# Fitting a Minibinder to the Surface of PncC

The binder covers a mostly helical patch on the nicotinamide-nucleotide amidohydrolase PncC. Valines, alanines, a leucine and a tyrosine offer nonpolar surface there, alongside glutamates, an arginine and a neighboring loop.

Target sequence: MIPSLLPQELAQLAEKVVAQNAAAGRKVVLAESCTGGLVTAALTAVPGSSEVLDRGFVTYSNGAKQELLGVSGEVIEALGAVSVACVYEMARGALERSDADVAVAISGIAGPGGGTEQKPVGTVVFARAIRGEPEPTAEERFFEGEDRAGVRRQATLCALELLLP

Starting binder sequence: MSKREKKRKAAIKSYKYRKDLLGDMTEEQFVDSFESGLFSGVTEVVAKQIRAVVKMFAKRYGLDVDVSIDENGDNSKVYLEFH

Predicted starting complex, target first:
């Protein structure tokens, strides 16, 4: 068994995601921001992940979200990159630009800076788009009491759970 | 889908993403304003948020809309002109 570079909890969930999606014949794509590629990295650490993972987009800057995933600049300007509207477009954009059957998008505020009263540090939004279904789903989570590493770890776990069939 | 059905669906979807909109507007009020083409009594910040979300869902449902803002502090207006 090749040791994982990532925390054991992430590695174990990623194994489950790869196994179950492989069994379902389902390919996945990621659109990551605050997680910085952690979801994609967790998946690629699993032997056989090439059957499941189509690609990962790491759209860390606002310009990257627009250029790579087609997110509206006006949405980012008016509602911010950490918004349900933004991750909705990130997930749709990733799905459209891939051969995957499911896309998960993540955007959030890992801290220690960048929070506001309305969107404090620990605020993370997620979207999931499934090919053939008319509308993505989206949700917001608040990871209270976590430092930067903790927020990123919790967001990665949530994203991996969203990828389970 | 008819143009009327597209407008109603776009309005409902725009409202469902309202946690990114500042303000107390109800679904009924939002849909009525969307369909009539006028949001009034909003802040400049809220007006810009309405414009962004309306344009996003109008595009989604194939509606040809022009959106303009009359900025006037807390009494700003958003005009939607469907073609």
């Amino acid at each position: 068994m090749i040791p994982s570079l990532l925390p054991q909890e992430l590695a174990q969930l990623a194994e489950k995601v790869v196994a179950q999606n492989a069994a379902a014949g389902r390919k996945v794509v990621l659109a990551e921001s605050c997680t910085g590629g952690l979801v994609t990295a967790a998946l690629t650490a699993v032997p056989g992940s090439s059957e499941v993972l189509d690609r990962g987009f790491v759209t860390y800057s606002n310009g990257a979200k627009q250029e790579l995933l087609g997110v509206s600049g006006e949405v980012i300007e008016a509602l911010g990159a950490v918004s349900v509207a933004c991750v909705y477009e990130m997930a749709r954009g990733a799905l459209e630009r891939s051969d995957a059957d499911v896309a998960v998008a993540i955007s959030g505020i890992a801290g220690p800076g960048g929070g506001t009263e309305q969107k404090p540090v620990g605020t993370v939004v997620f979207a999931r788009a499934i090919r053939g279904e008319p509308e993505p789903t989206a949700e917001e989570r608040f990871f209270e009491g976590e430092d930067r590493a903790g927020v990123r770890r919790q967001a990665t776990l949530c994203a991996l759970e969203l990828l389970l069939p | 889908m008819s143009k009327r059905e597209k407008k109603r669906k776009a309005a409902i979807k725009s409202y469902k993403y309202r946690k990114d909109l500042l303000g107390d507007m109800t679904e009924e009020q939002f849909v009525d304003s969307f369909e009539s083409g006028l949001f009034s009594g909003v802040t400049e910040v809220v007006a810009k948020q309405i414009r962004a979300v309306v344009k996003m869902f109008a595009k989604r449902y194939g509606l040809d809309v022009d959106v303009s803002i009359d900025e006037n502090g807390d009494n700003s207006k958003v005009y939607l002109e469907f073609h």

Every structure and outcome here is computed, and none is measured. Each round makes one or two swaps in the 83-residue binder and compares the result with the baseline, the best design so far.

## Round 1

Q: What happens with serine in place of Asp20, on the binder's first helix?

A: Predicted affinity is about the same, so the baseline stays. Aspartate lies against target Leu79 and Ser83 and hydrogen-bonds to the backbone of Val84. Serine only grazes target Lys119, which suggests those contacts are dispensable.

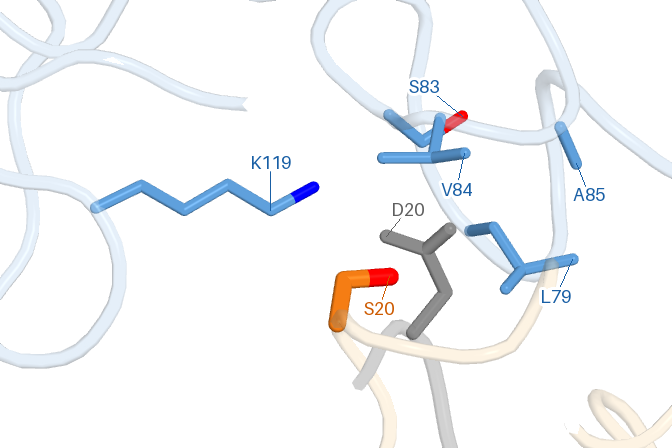
Serine (orange) in place of Asp20 (gray), with target Leu79, Ser83, Val84 and Lys119 in blue. Dashes in these pictures mark polar contacts in a single prediction; only those that persist from model to model count as bonds in the text.

## Round 2

Q: How does histidine fare in place of Tyr17, on the same helix?

A: Predicted affinity is lower. Tyrosine rests on target Val84 and Tyr88. The variant has no reliable pose, but a smaller, more polar ring plausibly suits this nonpolar spot less well.

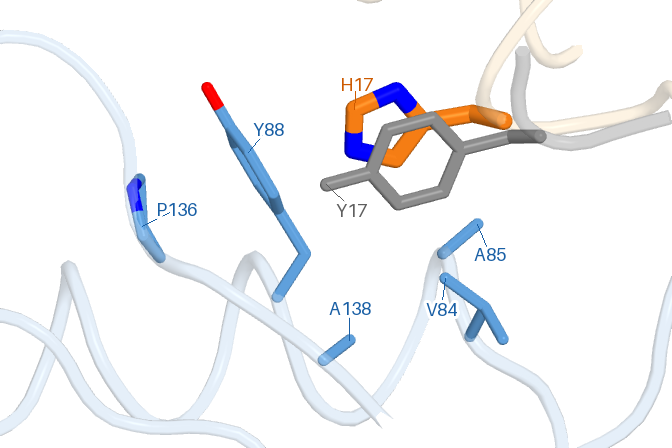
Histidine in place of Tyr17, with target Val84, Ala85 and Tyr88.

## Round 3

Q: What about reversing a charge, with lysine in place of Asp20?

A: Predicted affinity hardly moves. Lysine trades the aspartate's contacts for a salt bridge to target Glu140. Negative, neutral and positive side chains all fare alike here, and Asp20 stays.

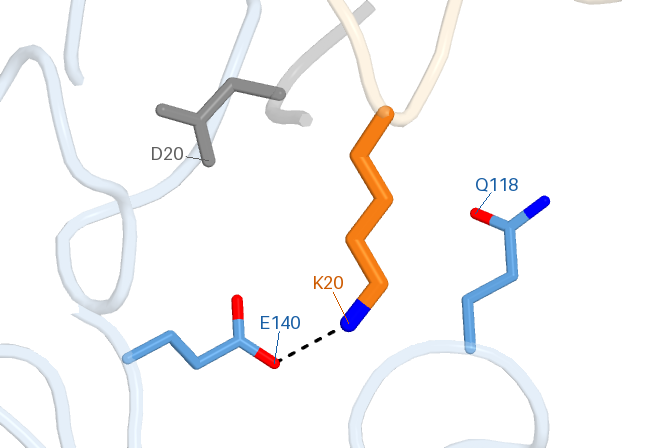
Lysine in place of Asp20, the old binder overlaid on the new pose, with target Gln118 and Glu140.

## Round 4

Q: On the third helix, what does valine do in place of Met56?

A: It gives far lower predicted affinity. Methionine reaches target Val75, Ala85 and Glu89, whereas the variant cannot be placed with confidence. Short, branched valine probably lacks that reach, and it also favors helices less.

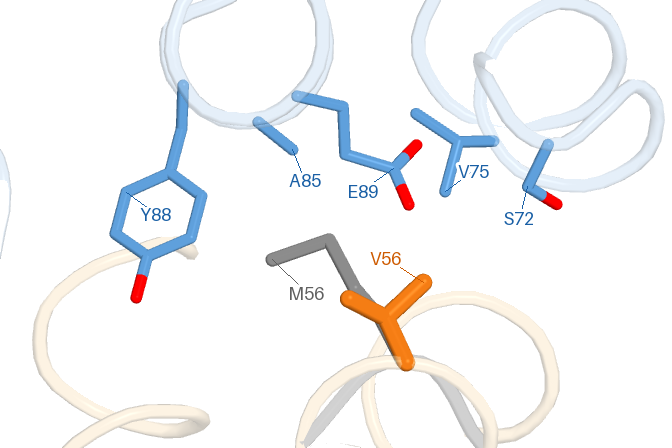
Valine in place of Met56, overlaid on the earlier pose, with target Val75, Ala85 and Glu89.

## Round 5

Q: What follows from asparagine in place of Lys13, on the first helix?

A: Predicted affinity is higher, and this becomes the baseline. Asparagine still touches target Glu135 but gives up lysine's salt bridge to it. Binder Tyr17 gains a hydrogen bond to the backbone of target Pro136, but that also appears in round 1 without benefit, so the contacts leave the gain unexplained.

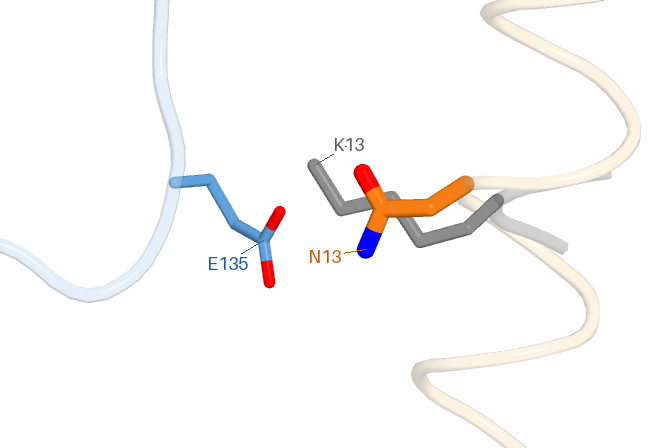
Asparagine in place of Lys13, with target Glu135.

## Round 6

Q: And asparagine in place of Arg51, on the third helix?

A: Here predicted affinity is far lower. Arginine forms a salt bridge with target Glu74, which short, neutral asparagine cannot reproduce. That loss is a likely cause, though no dependable pose emerges.

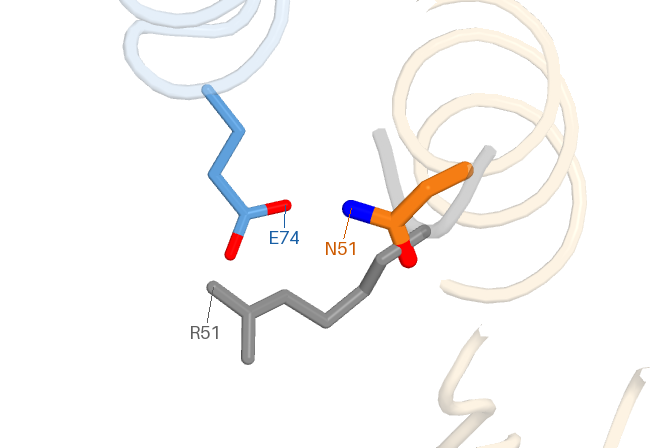
Asparagine in place of Arg51, with target Glu74.

## Round 7

Q: Next door, what comes of glutamine in place of Ala52?

A: Far lower predicted affinity results. Alanine's methyl group sits against target Glu74 and Val75. The variant's pose is uncertain, but there may be no room for a longer side chain.

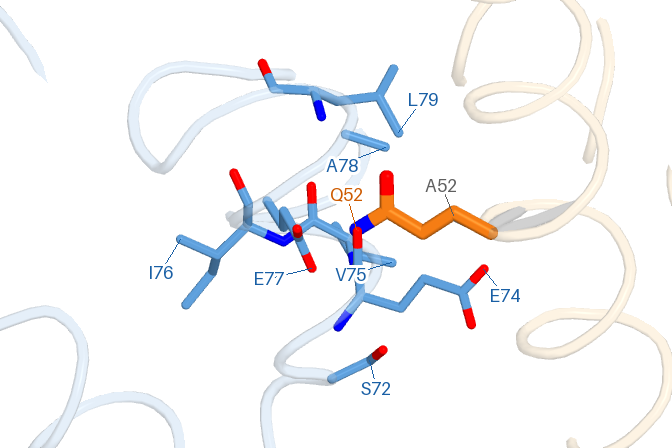
Glutamine in place of Ala52, overlaid on the earlier pose, with target Glu74, Val75 and Ala78.

## Round 8

Q: What happens with leucine in place of Arg18 on the first helix and methionine in place of Phe57 on the third?

A: Predicted affinity is far higher, and both swaps enter the baseline. Position 18 only brushes target Leu79 before and after. Phenylalanine leans on target Tyr88, while methionine finds no consistent partner.

The pose shifts, and binder Tyr17 leaves target Val84, Pro136 and Ala138 for Ala85 and Glu89, hydrogen-bonding to the latter. This reseating may explain the gain, but neither swap can be credited alone.

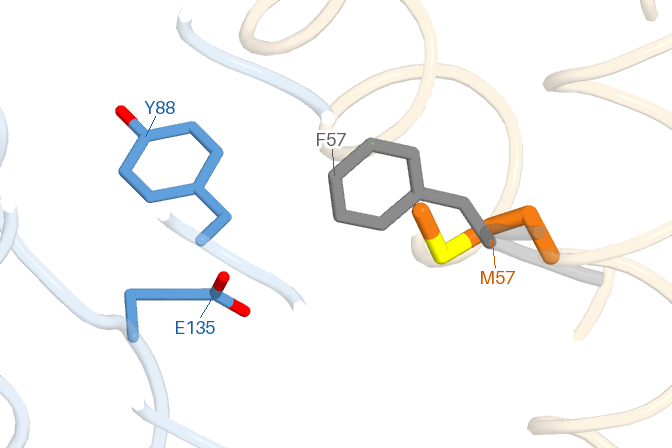
Methionine in place of Phe57, with target Tyr88 and Glu135.

## Round 9

Q: How about glutamate in place of Asn13, with proline in place of Arg60 on the third helix?

A: The pair has lower predicted affinity. Glutamate brings negative charge against target Glu135, which asparagine only skims. Proline loses arginine's salt bridge to target Glu89 and most of its contact with Arg92. Either swap could be responsible.

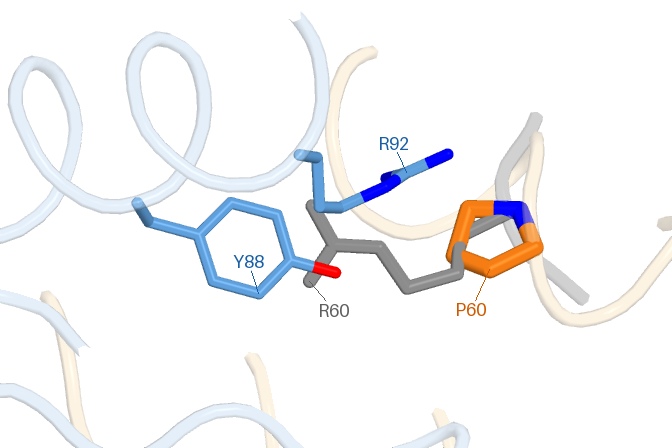
Proline in place of Arg60, the old binder overlaid on the new pose, with target Tyr88 and Arg92.

## Round 10

Q: Within the third helix, what of tryptophan in place of Val53 plus aspartate in place of Arg60?

A: Predicted affinity is far lower, with no trustworthy pose. Tryptophan may crowd target Leu79, where valine fits, and aspartate may repel target Glu89, arginine's partner. Their effects cannot be separated.

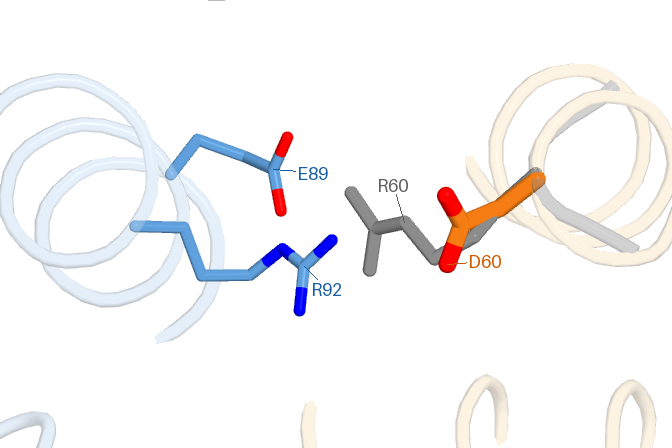
Aspartate in place of Arg60, overlaid on the earlier pose, with target Glu89 and Arg92.

## Round 11

Q: How does leucine fare in place of Tyr17?

A: Higher predicted affinity makes this the new baseline. Tyrosine contacts target Ala85, Tyr88 and Glu89; leucine drops the hydrogen bond to Glu89 and covers Val84, Ala85 and Tyr88. Binder Met56, Met57 and Arg60 also gain contacts with target Tyr88, although Arg60 loses its bridge to Glu89. Better nonpolar packing seems to outweigh the lost polar bonds.

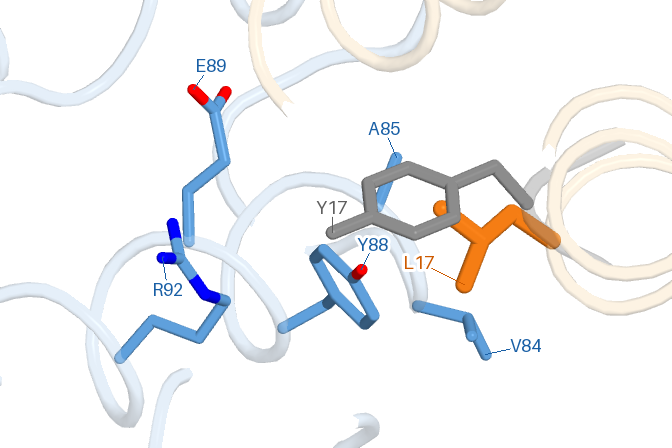
Leucine in place of Tyr17, with target Val84, Ala85, Tyr88 and Glu89.

## Round 12

Q: What does proline in place of Arg60 do by itself?

A: Predicted affinity is lower. Arginine now hydrogen-bonds to target Tyr88 and the backbone of Pro134, and forms a salt bridge with Glu135. Proline keeps only the contact with target Arg92 and, lacking a backbone amide hydrogen, may also disturb the helix.

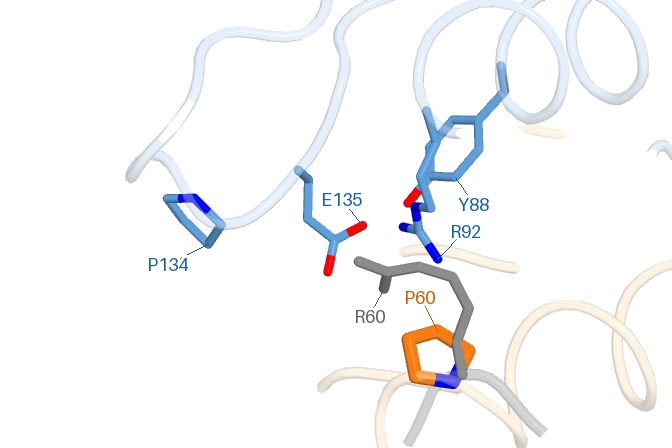
Proline in place of Arg60, with target Tyr88, Arg92, Pro134 and Glu135.

## Round 13

Q: What about glutamine in place of Met56 and, farther along that helix, tryptophan in place of Tyr61?

A: Together they give lower predicted affinity. Glutamine hydrogen-bonds to target Glu89 but loses methionine's contacts with Val75 and Tyr88. Tryptophan lies against target Pro134 and Glu135 without tyrosine's hydrogen bond to Glu135, and binder Arg60 lets go of that loop. Any of these losses could matter.

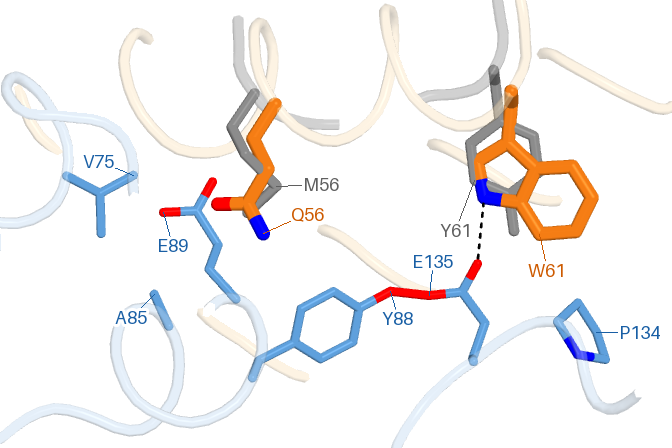
Glutamine in place of Met56 and tryptophan in place of Tyr61, with target Val75, Tyr88, Glu89, Pro134 and Glu135.

## Round 14

Q: What follows from alanine in place of Leu17?

A: Predicted affinity is far lower. Of leucine's target partners, alanine reaches only Ala85, and binder Arg60 no longer rests against target Tyr88. The position appears to need enough nonpolar bulk to span the patch.

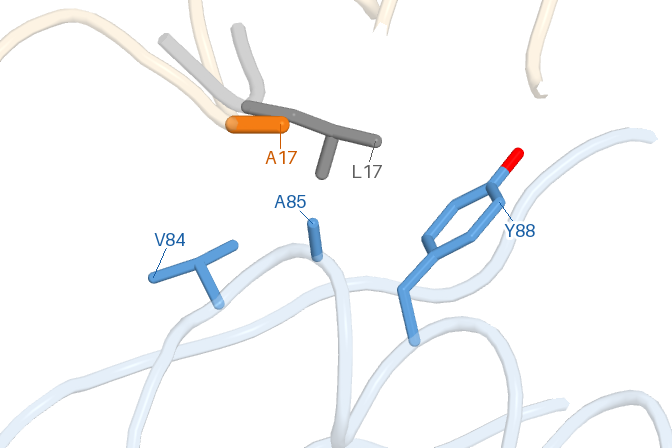
Alanine in place of Leu17, with target Val84, Ala85 and Tyr88.

## Round 15

Q: And tryptophan in place of Met57?

A: This variant has far lower predicted affinity. Both side chains touch target Tyr88, but binder Arg60 loses its packing there and its bridge to target Glu135, while binder Leu21 leaves target Leu79. The large ring probably displaces the surrounding interface.

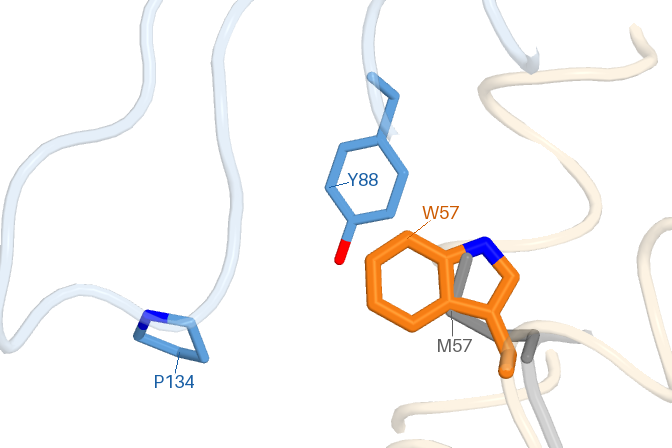
Tryptophan in place of Met57, with target Tyr88 and Pro134.

## Round 16

Q: On the first helix, what does isoleucine do in place of Leu21?

A: Predicted affinity is essentially unchanged, and the baseline keeps leucine. Leucine touches target Leu79, whereas isoleucine makes no lasting contact, so this interaction seems to contribute little.

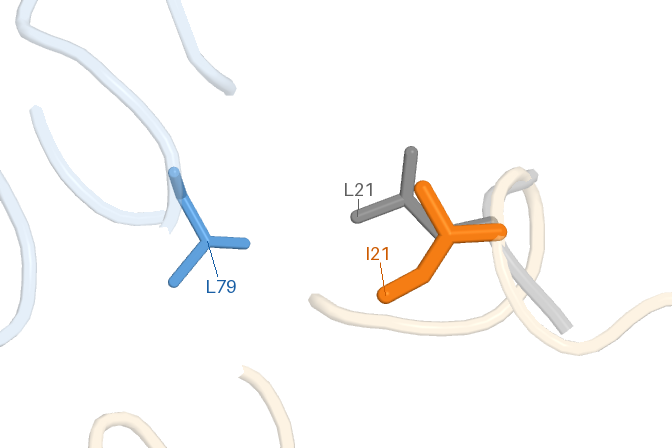
Isoleucine in place of Leu21, with target Leu79.

## Round 17

Q: How does lysine fare in place of Ala52?

A: Predicted affinity is far lower, and the pose is unresolved. Alanine sits against target Glu74 and Val75, so a positive charge might look attractive. Yet lysine fares like neutral glutamine, pointing to size as the likely constraint.

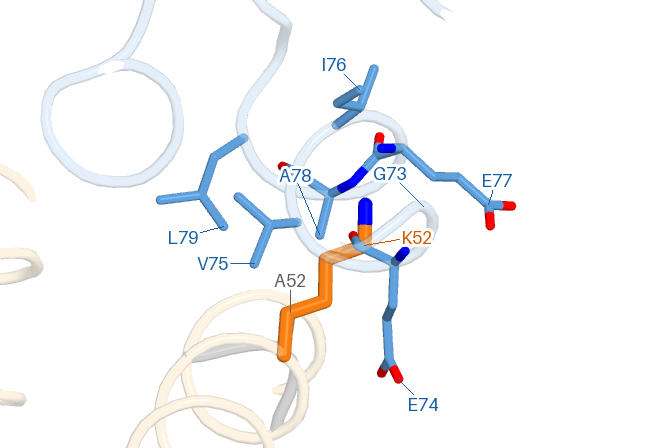
Lysine in place of Ala52, overlaid on the earlier pose, with target Glu74, Val75 and Ala78.

## Round 18

Q: What happens with glutamate in place of both Met56 and Tyr61?

A: Far lower predicted affinity follows, without a convincing pose. Methionine contacts target Val75, Tyr88 and Glu89, and tyrosine hydrogen-bonds to target Glu135. Each new glutamate would face an acidic residue, so repulsion and lost packing are both plausible, with neither swap isolated.

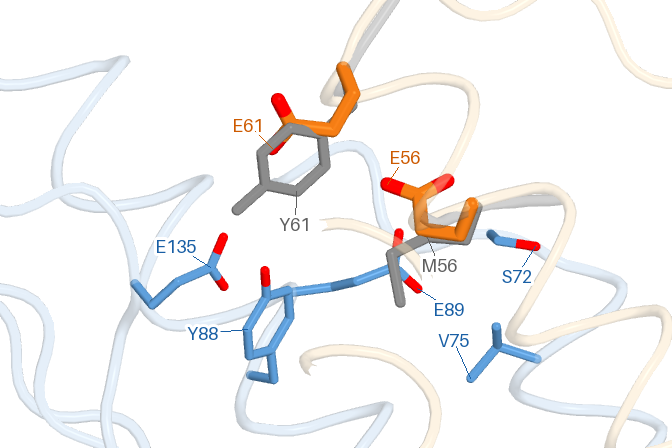
Glutamate in place of Met56 and Tyr61, overlaid on the earlier pose, with target Val75, Tyr88, Glu89 and Glu135.

## What the target wants

The best design comes from round 11, with far higher predicted affinity than the start and a confidently modelled interface. It carries asparagine in place of Lys13, leucine in place of both Tyr17 and Arg18, and methionine in place of Phe57.

Final binder sequence: MSKREKKRKAAINSYKLLKDLLGDMTEEQFVDSFESGLFSGVTEVVAKQIRAVVKMMAKRYGLDVDVSIDENGDNSKVYLEFH

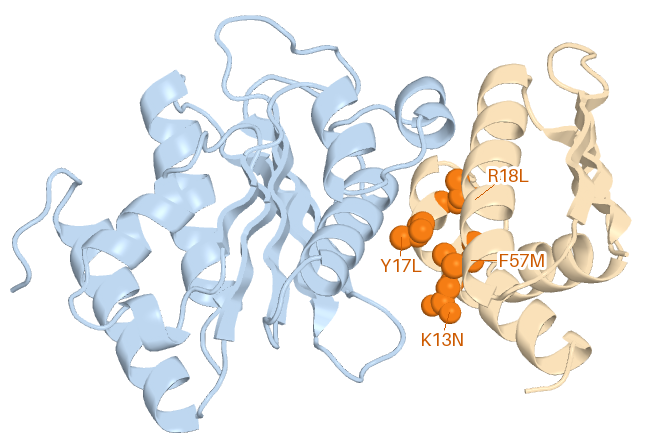
The final complex, with the target pale blue, the binder pale orange and side chains that differ from the start as orange spheres.

The predictions favor medium-sized nonpolar side chains around target Tyr88, supplied by binder Leu17, Met56 and Met57, the last introduced together with Leu18. They also favor a small residue at binder position 52, against target Glu74 and Val75. At the edges they prefer binder Arg51 paired with target Glu74, binder Arg60 reaching target Tyr88 and the loop, and asparagine over lysine at binder position 13. Binder positions 20 and 21 tolerate the swaps tried.

On the binder, the predictions argue against long side chains at 52, tryptophan at 57, alanine or histidine at 17, valine at 56 and proline at 60. New acidic residues facing target Glu89 or Glu135 also look unfavorable, though that evidence comes only from paired swaps.